# Reshaping a minibinder for a Halobacillus BppU domain protein

Our target was a BppU N-terminal domain-containing protein from Halobacillus. Its site consisted of several strands and their neighboring loops. A 94-residue minibinder paired its own strand with one of the target's and laid its first and third helices against the adjoining surface.

Target sequence: MQTILRFRQGDTRDAIKAVLKKDGNPVNLTGKTVLFYMSNGVEGYAEVIDAAAGVVMYPVEESMTTEEGVFYAEFKVVHEDGRKSTYPNNGFIPIRVIKGVK

Starting binder: DNYGYKELDLDANHKEMSEEDEEKFAKYFKIFEKMMKEFYELEEDEYEKVEEAIEIIDELVEEAGKIASFQSIVNLFELLKEEMEEYLEEKEEQ

In silico complex, binder last:
Amino acid sequence: MQTILRFRQGDTRDAIKAVLKKDGNPVNLTGKTVLFYMSNGVEGYAEVIDAAAGVVMYPVEESMTTEEGVFYAEFKVVHEDGRKSTYPNNGFIPIRVIKGVK
Amino acid sequence: DNYGYKELDLDANHKEMSEEDEEKFAKYFKIFEKMMKEFYELEEDEYEKVEEAIEIIDELVEEAGKIASFQSIVNLFELLKEEMEEYLEEKEEQ
């Protein structure tokens, strides 16, 4: 089941927290780099909160919530050999930024 | 850490899609992108186009929703539909 992310335009107090799994098992992120990509062009390094449990966090940046609309995103893990794996593997993280009053 | 966390469990990665399903997913995604672009480029008072688009989304969601691995594109279509419905409701209040 996919989780939908919803933000208000201009919000920066939130963070995305994700558990990365493969075949139902948490991915061990020890020694690996995790990147976040969003369809509006935002990209950056995710913070690894619990490497053994596959837990990452991406703080919401102003550029992520400046424009209202529908967007999509993904995480990529860069392994030591330079190979990449994408989460979710067969889709995207759906995002809605809802228009703010100001 | 005083963040309001938006928590994801990305457990949709249990198995990779077949080549056939990847092609179907890509076709739905192209349709989604086209419909999204057309909606955001709408001029004023194009309500019939939005109503027609919602009907199309309902059909696509029903079709794609039969495939469990397609939930993310179903969710994207439903988000776009939510925005379209709000567009229509906003105009009705005027």

All effects on binding described here came from a model that predicts structures, and neither structures nor outcomes were measured in a laboratory. At each step, a script made substitutions in the best binder so far, which we'll call the template.

## 1. L8F

L8F came out behind in the prediction. The binder's Leu8 had nestled among the target's Leu5, Ile16, Ala18 and Ile93. Phenylalanine lay along target Leu5, Arg6 and Phe7 instead, and its backbone pairing slipped by two residues, suggesting that the ring fitted the original space poorly.

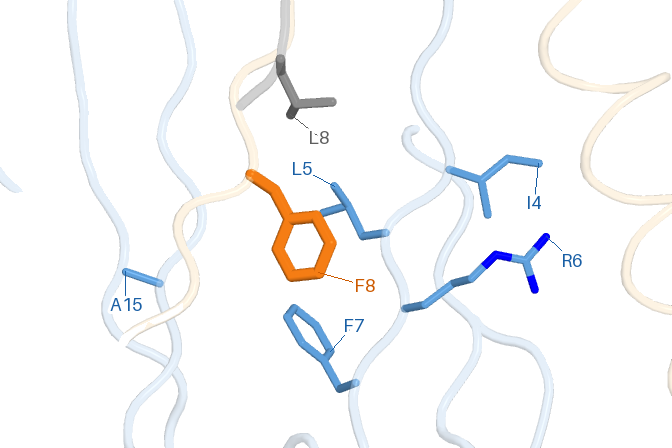
L8F, with the old side chain in gray overlaid on the new pose, the new one in orange, and target residues including Leu5 and Phe7 in blue. Here and below, any dashes link polar atoms that lie close in one sampled model; the description keeps to bonds found in a majority of the models.

## 2. H14R and S69N

The calculation disfavored H14R with S69N. Binder position 14 left the target's Asp23 for Asn89 and Asn90, while position 69 still only grazed Asn90. The binder's Ser72 also lost its hydrogen bond to the backbone of target Phe92. Neither substitution could be blamed alone.

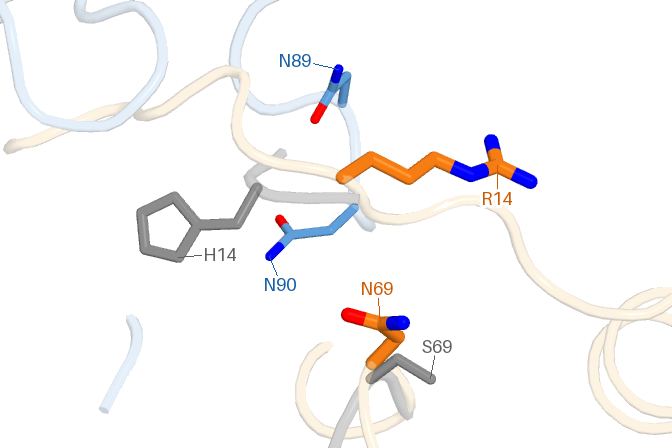
H14R and S69N near target Asn89 and Asn90, with the old binder overlaid on the new pose.

## 3. E16N and Y40K

Together, E16N and Y40K were predicted to boost binding, and both entered the template. Asn16 hydrogen-bonded to the target's Asn89, where glutamate had lacked a steady partner. Lys40 traded tyrosine's hydrogen bond to the backbone of target Val70 for a salt bridge with Glu67. Either new contact could have helped.

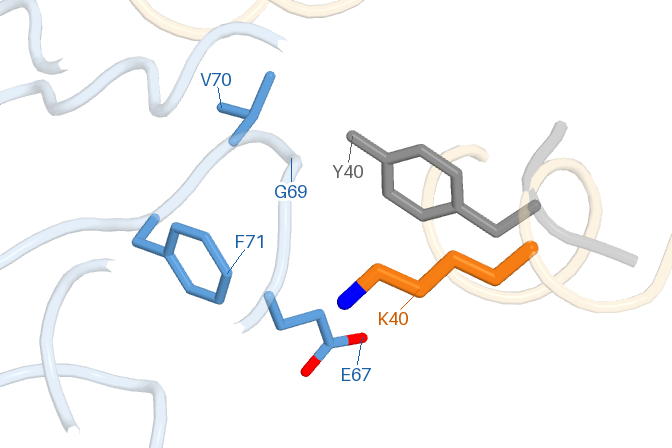
Y40K beside target Glu67 and Val70.

## 4. H14S and M36N

H14S and M36N brought a predicted gain and were carried forward. The smaller Ser14 kept histidine's hydrogen bonds to the target's Asp23 without resting against it. Asn36 replaced methionine's packing against target Val70 with a hydrogen bond to its backbone, perhaps satisfying a polar group left free when the binder lost Tyr40.

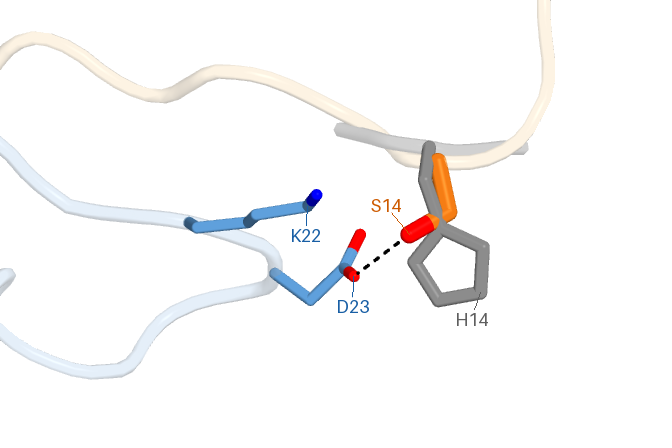
H14S beside target Lys22 and Asp23.

## 5. D11E and E90Y

With D11E and E90Y, predicted binding held level, so the template stayed. Glu11 added a backbone hydrogen bond to the target's Asn89 but brought its negative charge near Asp23, effects that may have cancelled. Binder position 90 lost only a glancing contact with target Lys99.

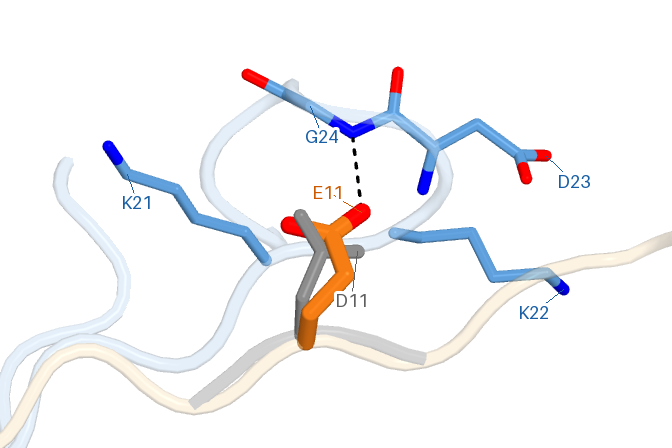
D11E near target Lys21, Asp23 and Gly24.

## 6. M17Q

M17Q made little difference to the prediction and was set aside. Methionine had rested on the target's Asn90, which glutamine merely brushed. That loop contact apparently contributed little.

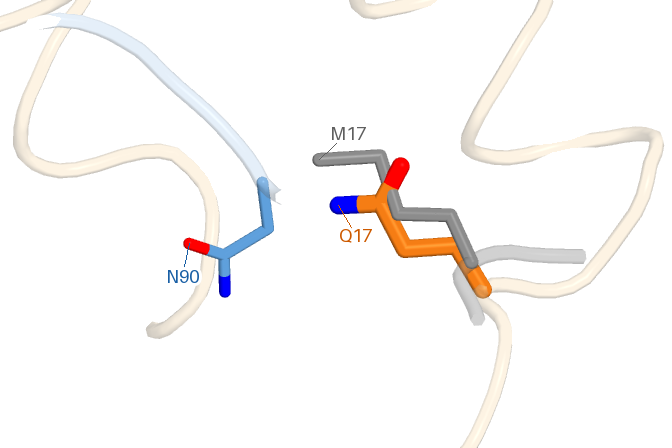
M17Q beside target Asn90.

## 7. L10G and E90F

The pair L10G and E90F produced a predicted loss. Leu10 had sat among the target's Ala18, Leu20, Phe75, Tyr87 and Ile93, whereas glycine kept only the backbone pairing. Since the binder's Phe90 found no lasting partner, the emptied hydrophobic pocket was the likelier cause.

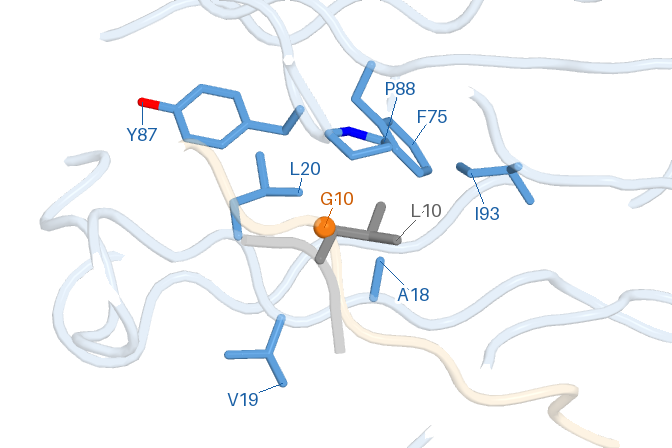
L10G among target Leu20, Phe75, Tyr87 and Ile93.

## 8. E83M

E83M came out ahead in the prediction and joined the template. Glutamate had formed a salt bridge with the target's Arg96, but also sat near its negatively charged Glu68. Methionine lay against target Gly69, Val70 and Arg96. Less repulsion and more nonpolar contact plausibly outweighed the lost bridge.

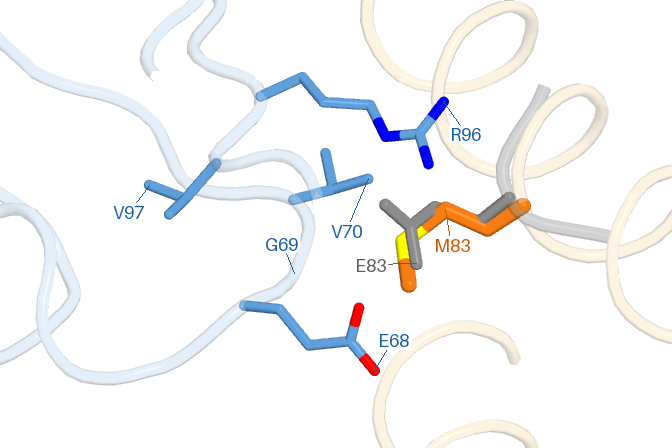
E83M with target Glu68, Gly69, Val70 and Arg96.

## 9. K6G and L8G

K6G with L8G was predicted to diminish binding sharply. Both glycines kept their backbone hydrogen bonds, but lysine's contacts with the target's Arg6, Phe7 and Asp14 vanished, as did leucine's with Leu5, Ile16, Ala18 and Ile93. Backbone pairing apparently could not compensate, and glycine's flexibility may have added to the cost.

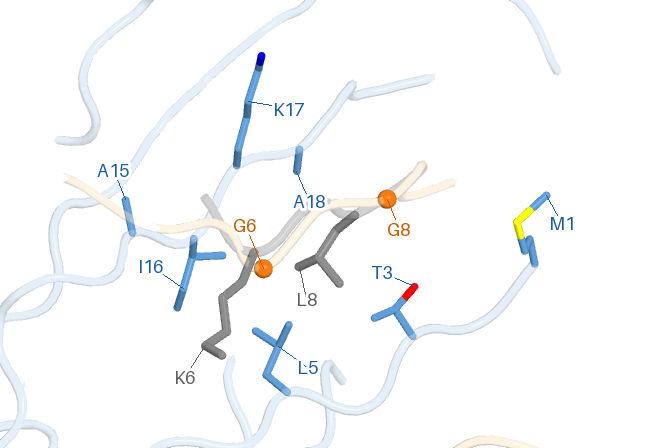
K6G and L8G near target Leu5, Ile16 and Ala18.

## 10. K6R and L10F

K6R and L10F roughly tied with the template in the calculation and were not kept. Arg6 of the binder formed a salt bridge with the target's Asp14, while Phe10 left leucine's pocket for a patch including target Leu5, Ile93 and Pro94. The pose shifted and the strand pairing slid by two residues, so new contacts may have offset those lost.

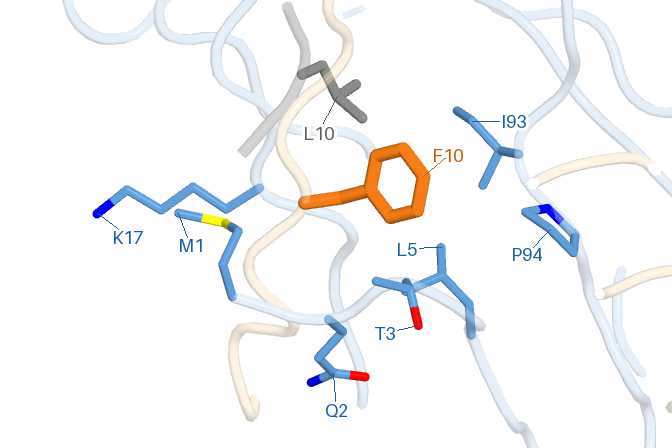
L10F near target Leu5, Ile93 and Pro94, with the old binder overlaid on the new pose.

## 11. Y5S and N13K

Y5S plus N13K fell behind in the prediction. Tyr5 had covered the target's Ala15, Lys17 and Met57, but serine hardly reached the surface, and the binder's Tyr3 lost its packing too. Lys13 preserved the backbone hydrogen bond to target Asn89, making the missing ring the more probable explanation.

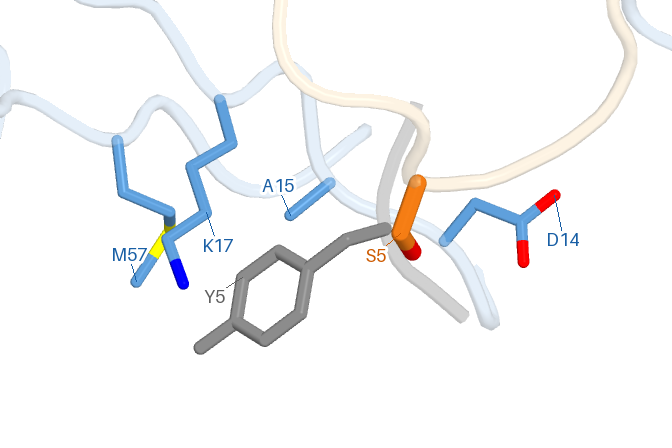
Y5S beside target Ala15, Lys17 and Met57.

## 12. N75Y

Predicted binding was essentially unchanged by N75Y, and the template stood. Tyrosine touched the target's Ile4 and Pro94 just as asparagine had, so its extra bulk found no new partner.

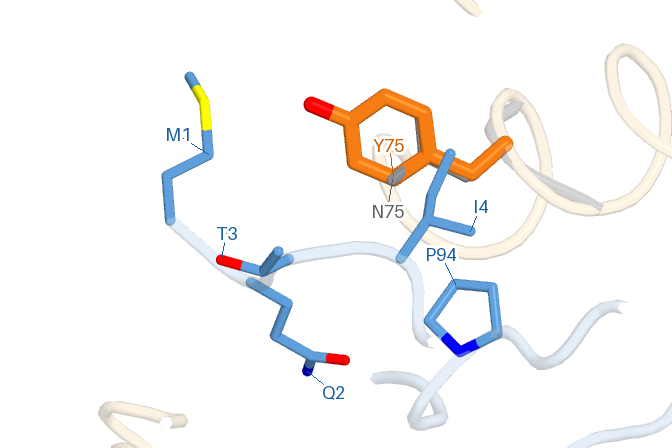
N75Y beside target Ile4 and Pro94.

## 13. K6E and M83F

K6E and M83F were disfavored by the calculation. Phe83 retained methionine's contacts and added the target's Glu68. Glu6, however, lost lysine's packing and backbone pairing, and the binder's Tyr3 came away as well. Repulsion from target Asp14 may have loosened this end of the strand, though the substitutions were not tested separately.

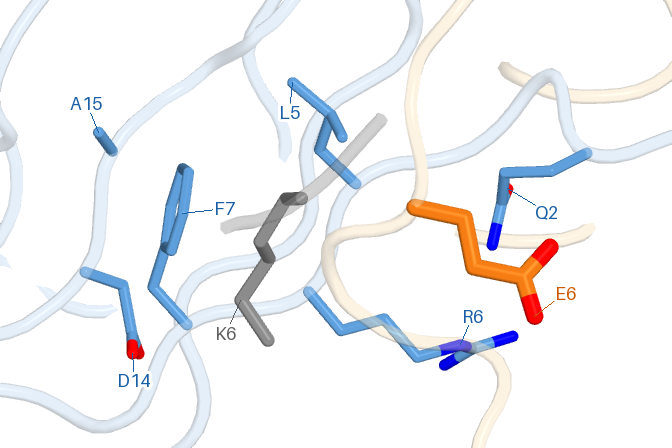
K6E near target Arg6, Phe7 and Asp14.

## 14. D9Y and S14Y

Combining D9Y and S14Y gave a predicted loss. Tyr9 gave up aspartate's salt bridge with the target's Lys21, while Tyr14 exchanged serine's side-chain bond to target Asp23 for packing around Lys22 and Tyr87. The pose shifted and the binder's Tyr3 lost its contacts, leaving no single clear cause.

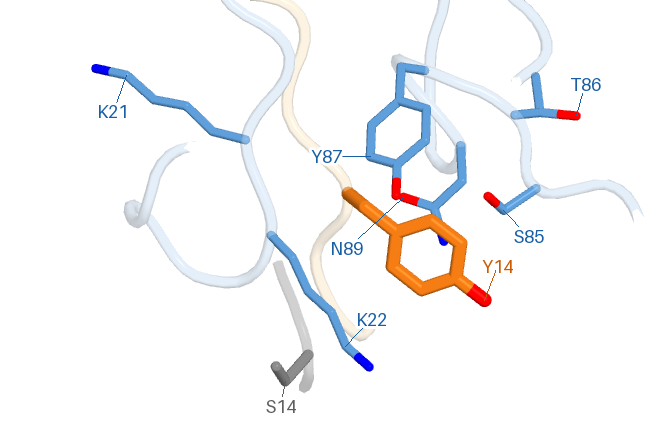
S14Y near target Lys22, Tyr87 and Asn89, with the old binder overlaid on the new pose.

## 15. S69G

S69G left the prediction about where it was and was not adopted. Serine and glycine alike only skimmed the target's Asn90, consistent with a peripheral position.

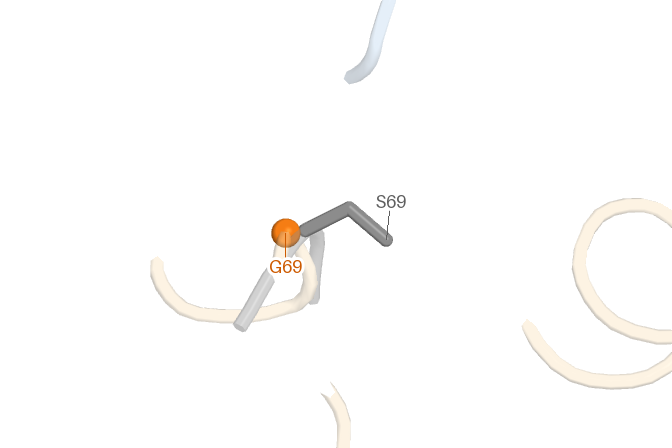
S69G, with no target residue near enough to be drawn.

## 16. A12D

For A12D, the calculation showed no clear preference, so the template remained. Aspartate kept alanine's backbone pairing and added a salt bridge to the target's Lys22 and a hydrogen bond to Asn89. The contacts did not explain why no predicted gain followed.

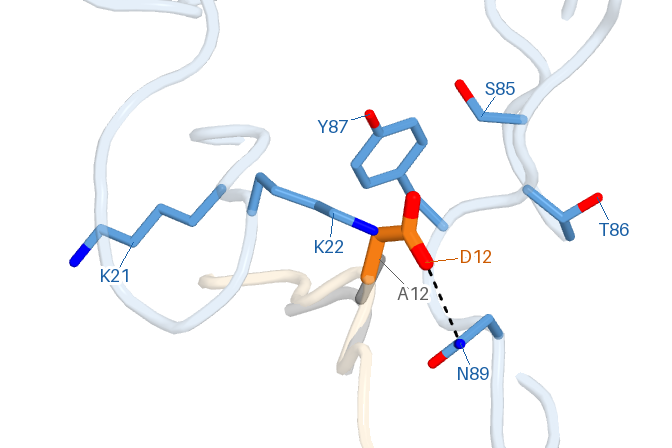
A12D beside target Lys22, Tyr87 and Asn89.

## What the predictions favored

The best design was the template from step 8, carrying H14S, E16N, M36N, Y40K and E83M. It came out far ahead of the starting binder in the prediction, with a confidently modelled interface.

Final binder: DNYGYKELDLDANSKNMSEEDEEKFAKYFKIFEKMNKEFKELEEDEYEKVEEAIEIIDELVEEAGKIASFQSIVNLFELLKEMMEEYLEEKEEQ

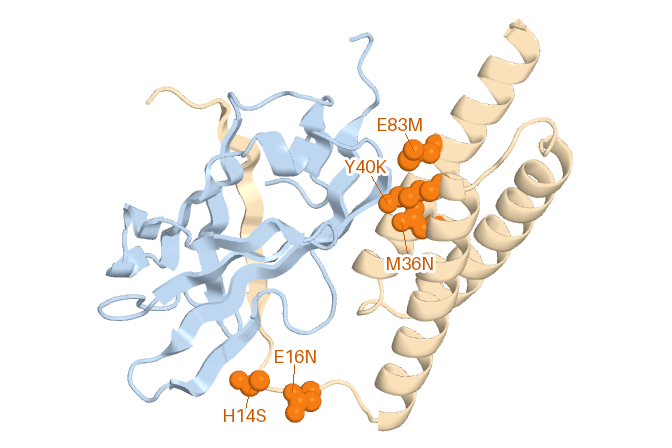
The whole final complex, with the target in pale blue, the binder in pale orange and the substituted side chains as orange spheres.

So what did this target want? The predictions favored a binder strand paired along the target's Ala15 to Lys21 and anchored by side chains. That meant leucines at binder positions 8 and 10 for the hydrophobic patch around target Ala18 and Ile93. Judging from paired substitutions, it also meant an aromatic ring at 5, a positive charge at 6, aspartate at 9 and a small polar residue at 14.

On the helices, the binder's Phe25, Phe29, Phe32, Leu76 and Leu79 covered the target's Val70, Tyr72, Phe92 and Pro94, although they were never varied. Beside them, the calculation favored uncharged methionine at 83 and, each as part of a pair, hydrogen-bonding asparagine at 36 and lysine at 40 facing target Glu67.

The designs to avoid, by these predictions, were those that stripped the strand's anchoring side chains, put phenylalanine at 8 or a bulky residue at 14, or placed an acidic side chain near the target's Asp14 or Glu68.